Q: The target is a DUF4304 domain-containing protein from Flavobacteriales: MKPNQYLFEKFKNLLNEEFSQEINKYEDGNHLTIADTGFWISVDDKELIIGFGLNHTHYNFDYDSMEDAIDTFFLLLTKKKKITDYSKGSRIFKTKVEIEVDNEELINLGTTATFPLKFWKKTELKTSYSNELLKTEKVTEQWKELINYAQHYV

The starting binder is a nanobody: QVQLVESGGGLVQPGGSLRLSCAASGSISRFLRMGWYRQAPGEQRESVASMNSDGETKYADSVKGRFTISRDNAKNTVALQMNSLKPEDTAVYYCHAVKPKDFDLGSYWGQGTQVTVSS

Where do they meet?

A: The nanobody covers target strands around Ile107 and Asn108, and helices bearing Asp71 and Trp143. Numbering is sequential along each chain, with no antibody scheme. All structures and binding outcomes here are computed predictions, not measurements.

Q: How does the binder mutation p.Asp102His fare?

A: Asp102, in CDR3, has no steady target contact, yet this candidate comes out far behind the start in the prediction. It has no reliable pose, and the contacts do not explain the loss.

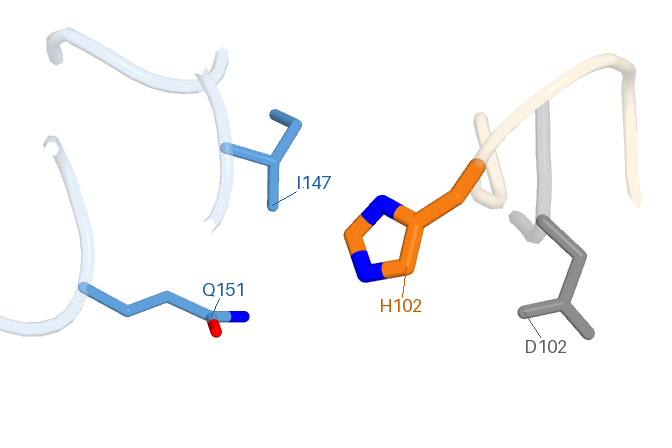
Binder p.Asp102His, with the old side chain gray, the new one orange, and target Ile147 and Gln151 blue. Dashes in these pictures mark polar contacts in a single prediction; some don't hold up in repeat predictions, and the text doesn't count them.

Q: And p.Phe103Ile, next door?

A: Phe103 rests against target Trp143, Thr140 and Lys144. Isoleucine falls far behind, with its placement uncertain. This helical patch may need a broad aromatic ring.

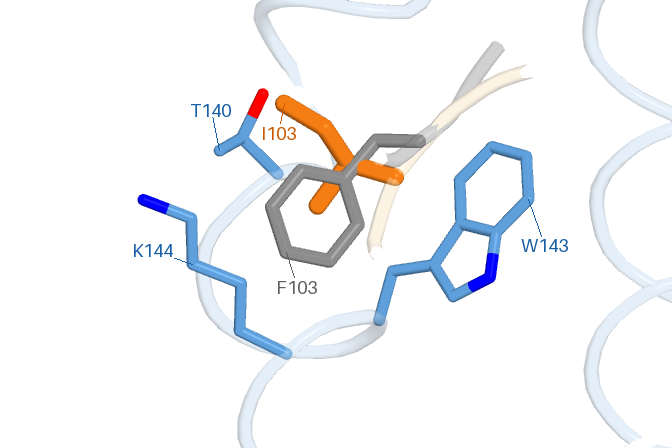
Mutation p.Phe103Ile with target Thr140, Trp143 and Lys144.

Q: What about p.Asp54Gln in CDR2?

A: Asp54 hydrogen-bonds to target Asn108 and Thr111. The prediction puts glutamine far behind, without a settled pose. A longer, neutral side chain probably fits those partners poorly.

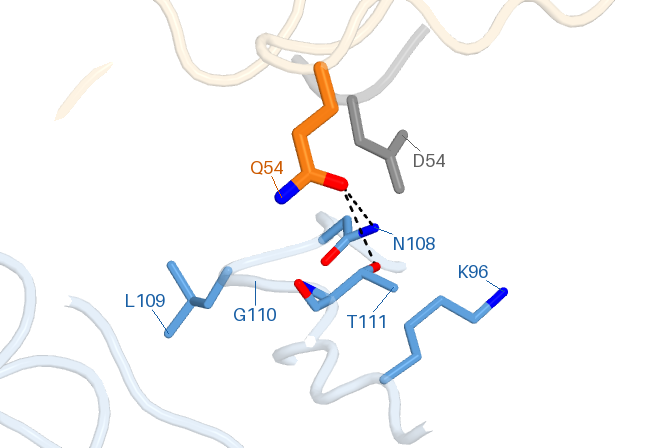
Mutation p.Asp54Gln with target Lys96, Asn108 and Thr111.

Q: What does p.Leu32Phe do in CDR1?

A: Leu32 lies against target Ile107. This candidate comes out behind and cannot be placed reliably, perhaps because the ring is too bulky.

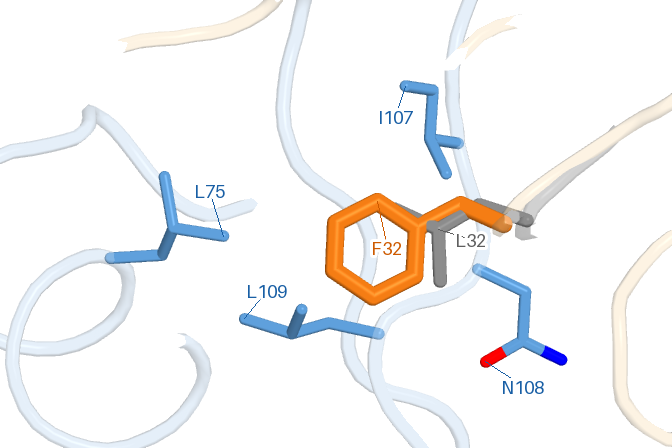
Mutation p.Leu32Phe with target Leu75, Ile107 and Leu109.

Q: And p.Asp54Phe?

A: Giving up the aspartate that bonds to target Asn108 and Thr111 leaves the candidate behind. Its pose is uncertain, but phenylalanine's side chain cannot form those hydrogen bonds, a likely cost.

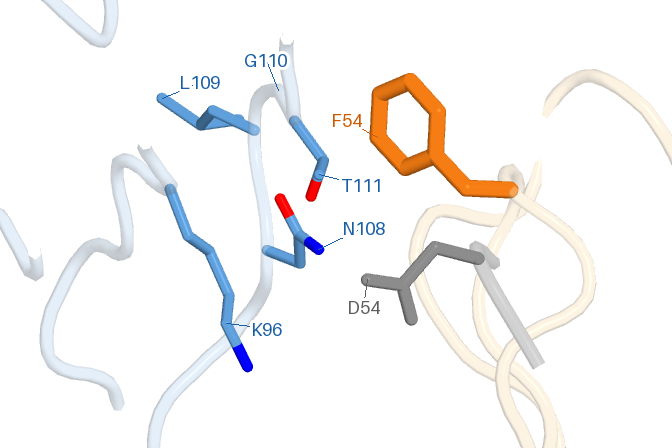
Mutation p.Asp54Phe with target Lys96, Asn108 and Thr111.

Q: How about p.Arg30Tyr?

A: Arg30, in CDR1, forms a salt bridge with target Glu67. Tyrosine lands behind in the prediction, with no dependable pose. Positive charge may suit this acidic area.

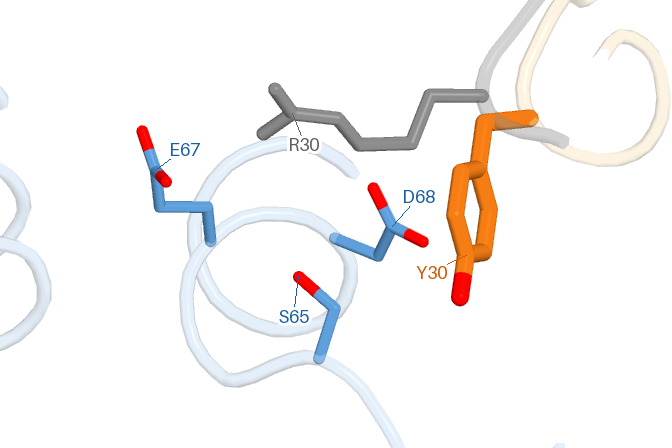
Mutation p.Arg30Tyr with target Ser65, Glu67 and Asp68.

Q: What happens with p.Pro100Ala?

A: Pro100, in CDR3, touches target Asp71. Alanine comes out ahead, and this candidate becomes the current lead. It keeps that contact while the pose shifts: binder Lys99 gains a salt bridge to target Asp68, binder Asp102 a backbone hydrogen bond to target Asp71, and binder Arg30 a contact with target Thr57. Some packing against target Lys144 and Leu75 is lost. Removing proline's constraint plausibly lets the loop settle differently.

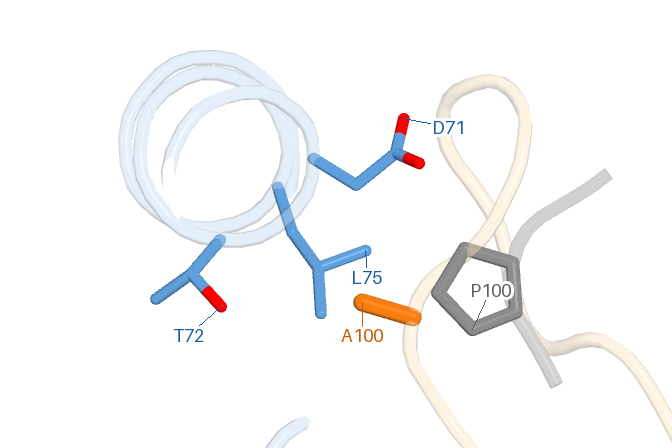
Mutation p.Pro100Ala with target Asp71, Thr72 and Leu75.

Q: How does p.Asp102His fare on this background?

A: Asp102 now touches target Trp143 and bonds through its backbone to target Asp71, despite their like charges. Histidine comes out behind the current lead. Both contacts survive, but binder Arg30 loses a backbone hydrogen bond to target Asp68, which may outweigh any relief from repulsion.

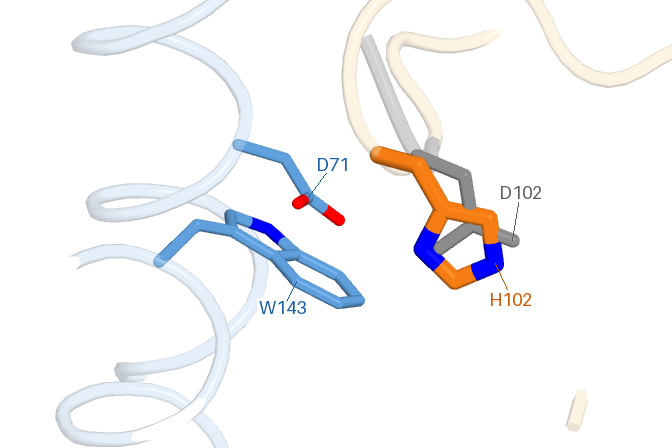
Mutation p.Asp102His with target Asp71 and Trp143.

Q: And p.Asp102Tyr?

A: Replacing the same aspartate, beside target Asp71 and Trp143, with tyrosine puts the candidate far behind. No clear pose emerges. Ring-bearing side chains may fit this part of the loop badly.

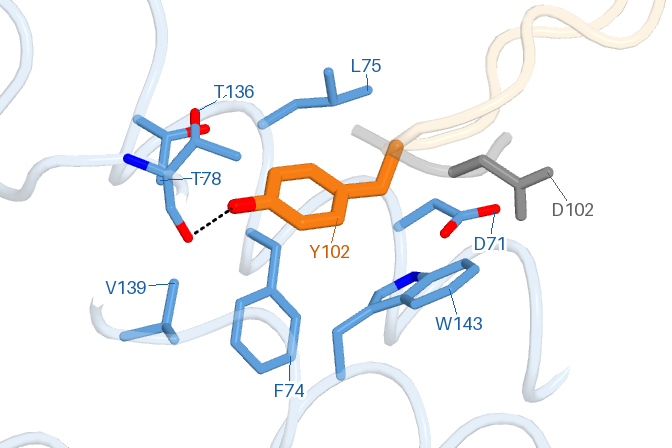
Mutation p.Asp102Tyr with target Asp71, Phe74 and Trp143.

Q: What about p.Asn52Glu in CDR2?

A: Asn52 only grazes target Asn108. The prediction places glutamate ahead, so it joins Ala100 in the current lead. Glu52 lies against Asn108 and hydrogen-bonds to its backbone, probably thanks to its longer reach. Elsewhere, binder Ile28 and Val98 gain contacts with target Tyr63 and Ile107, respectively. Target Lys79 trades a salt bridge with binder Asp104 for a bond to binder Phe103's backbone, and a contact with target Ile99 goes.

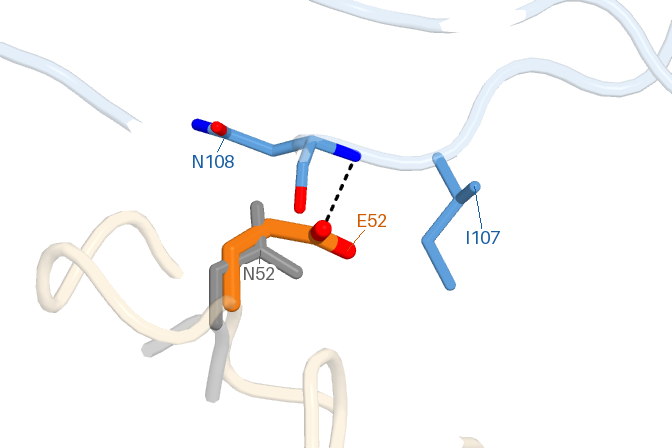
Mutation p.Asn52Glu with target Ile107 and Asn108.

Q: What does p.Arg30Asp do?

A: Arg30 now forms a salt bridge with target Asp64, touches target Thr57 and Tyr59, and hydrogen-bonds with target His58 and Asp68. Aspartate comes out far behind. It sits near the negative Asp68, the pose shifts, and binder Lys99 loses its salt bridge there. Charge repulsion is the likely cause.

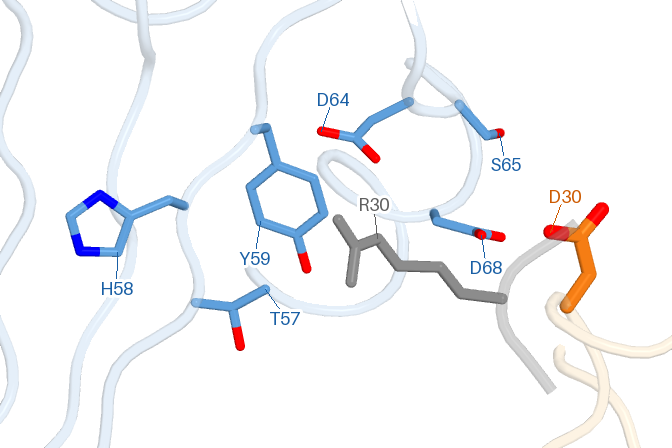
Mutation p.Arg30Asp with target Tyr59, Asp64 and Asp68.

Q: And p.Ala100Leu?

A: Ala100 sits against target Asp71. Leucine ends up behind the current lead. It additionally reaches target Thr72 and Leu75, but binder CDR1 loses packing against target Thr57, Tyr59 and Tyr63. The extra bulk may nudge that loop aside.

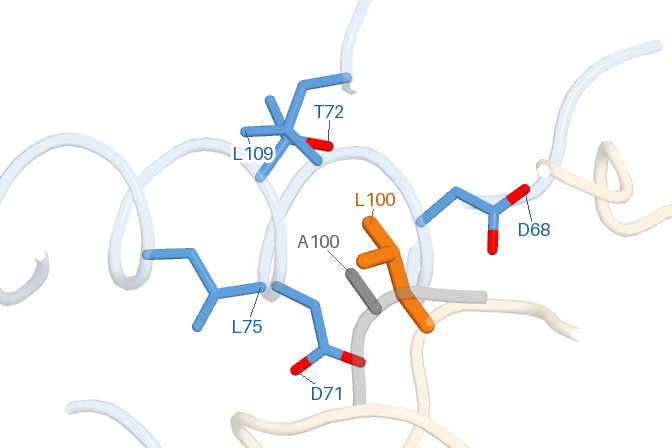
Mutation p.Ala100Leu with target Asp71, Thr72 and Leu75.

Q: How about p.Leu32Asn?

A: Leu32 now touches target Ile107 and Leu109. Asparagine comes out far ahead in the prediction and is carried forward. It still touches Ile107 and adds a hydrogen bond to the backbone of target Asn108. Binder Ser29 gains a bond to target Asp68, though binder Ile28 and Arg30 lose contacts. The amide probably satisfies an exposed backbone group on the strand, which a hydrocarbon cannot do.

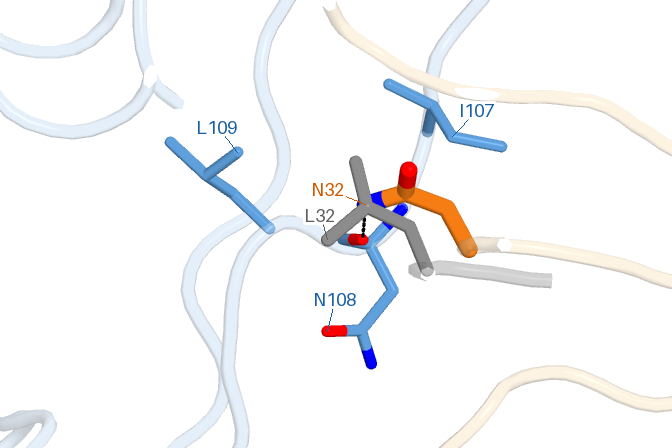
Mutation p.Leu32Asn with target Ile107, Asn108 and Leu109.

Q: What happens with p.Phe103Pro?

A: Phe103 nestles among target Phe74, Thr78, Thr136, Val139, Thr140 and Trp143, its backbone bonded to target Lys79. Proline drops far behind, without a trustworthy pose. It likely leaves the pocket unfilled and may distort the loop.

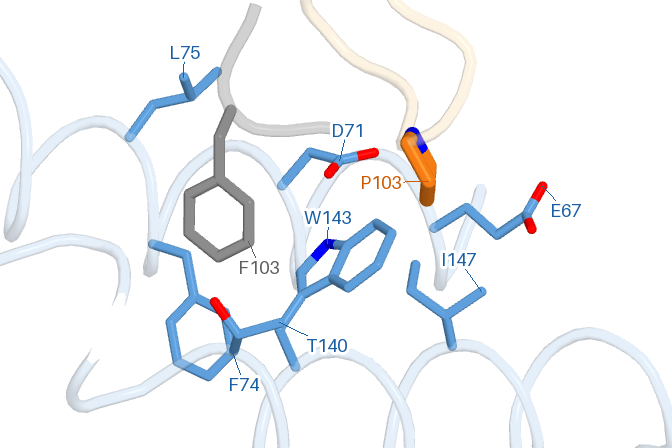
Mutation p.Phe103Pro, laid onto the earlier design's pose, with target Phe74, Thr140 and Trp143.

Q: And p.Arg33Ala in CDR1?

A: Arg33 forms a salt bridge with target Glu105, bonds to target Leu106's backbone and touches target Ile107. The candidate comes out far behind, its placement unresolved. Alanine presumably lacks both the charge and the reach needed.

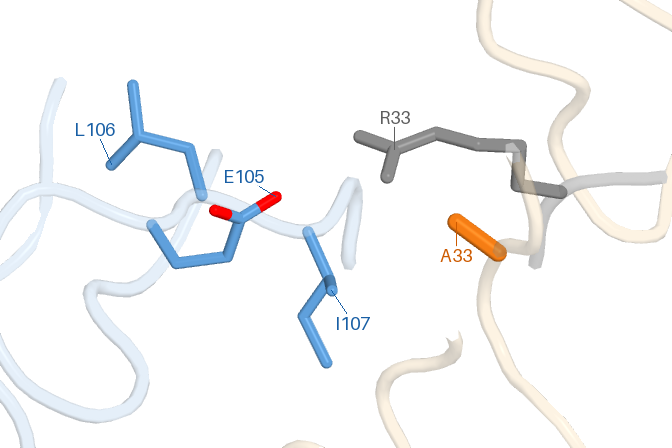
Mutation p.Arg33Ala with target Glu105, Leu106 and Ile107.

Q: What about p.Lys99Tyr in CDR3?

A: Lys99 pairs with target Asp68. The prediction puts tyrosine far behind and offers no firm pose. Losing the salt bridge is a plausible reason.

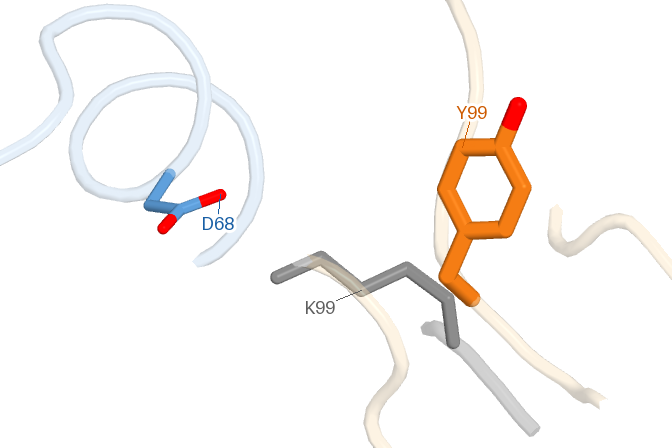
Mutation p.Lys99Tyr with target Asp68.

Q: How does the reversion p.Glu52Asn fare?

A: In the current lead, Glu52 simply rests against target Asn108. Restoring asparagine leaves the candidate far behind, with no reliable pose. That contact hardly explains so large a loss, though the direction matches the earlier preference for glutamate.

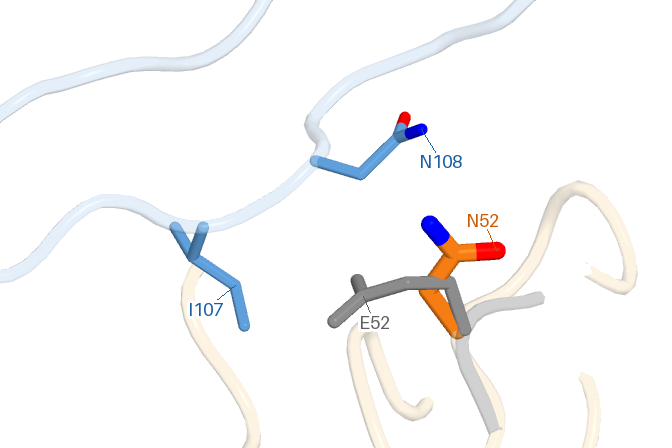
Mutation p.Glu52Asn, laid onto the earlier design's pose, with target Ile107 and Asn108.

Q: And p.Asn32Val?

A: Asn32 touches target Ile107 and bonds to target Asn108's backbone. Valine comes out far behind. It contacts target Ile107 and Leu109 but lacks the hydrogen bond, and binder Ser29, Val98 and Phe103 lose contacts while binder Arg30 and Ala100 regain some. This suggests that the polar bond matters more here than hydrophobic packing.

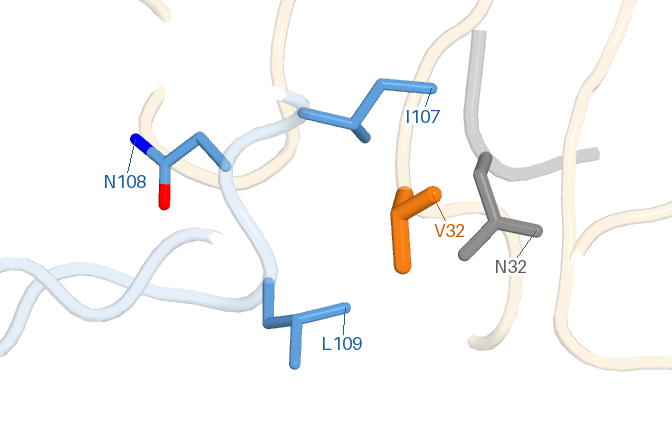
Mutation p.Asn32Val with target Ile107, Asn108 and Leu109.

Q: Which design is best overall?

A: The one combining p.Leu32Asn, p.Asn52Glu and p.Pro100Ala, which comes out far ahead of the start with a confidently predicted interface: QVQLVESGGGLVQPGGSLRLSCAASGSISRFNRMGWYRQAPGEQRESVASMESDGETKYADSVKGRFTISRDNAKNTVALQMNSLKPEDTAVYYCHAVKAKDFDLGSYWGQGTQVTVSS

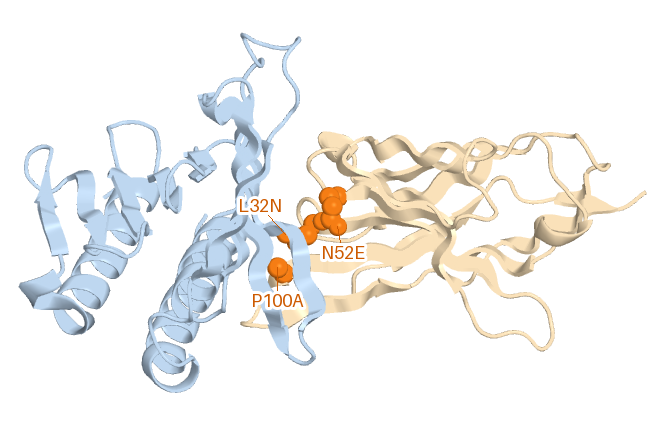
The final complex, with the target pale blue, the binder pale orange, and side chains that differ from the start as orange spheres.

Q: What does this target want from a binder?

A: Along the target's strands, the predictions favor polar binder residues: Asn32 for the backbone of target Asn108, Glu52 alongside it, Asp54 for target Asn108 and Thr111, and Arg33 for target Glu105. Binder Val98 and Leu105 cover target Ile107, and binder Glu56 pairs with target Lys96, though no mutation tests these.

On the helices, they favor the binder's aromatic Phe103 in the pocket by target Trp143, a positive Lys99 facing target Asp68, a small Ala100, and Asp102 left in place.

They disfavor hydrophobic side chains at binder position 32, larger neutral ones at 54, proline or leucine at 100, and rings at 102. Replacing the binder's positive residues at 30, 33 or 99 also sets a design back in every case tried.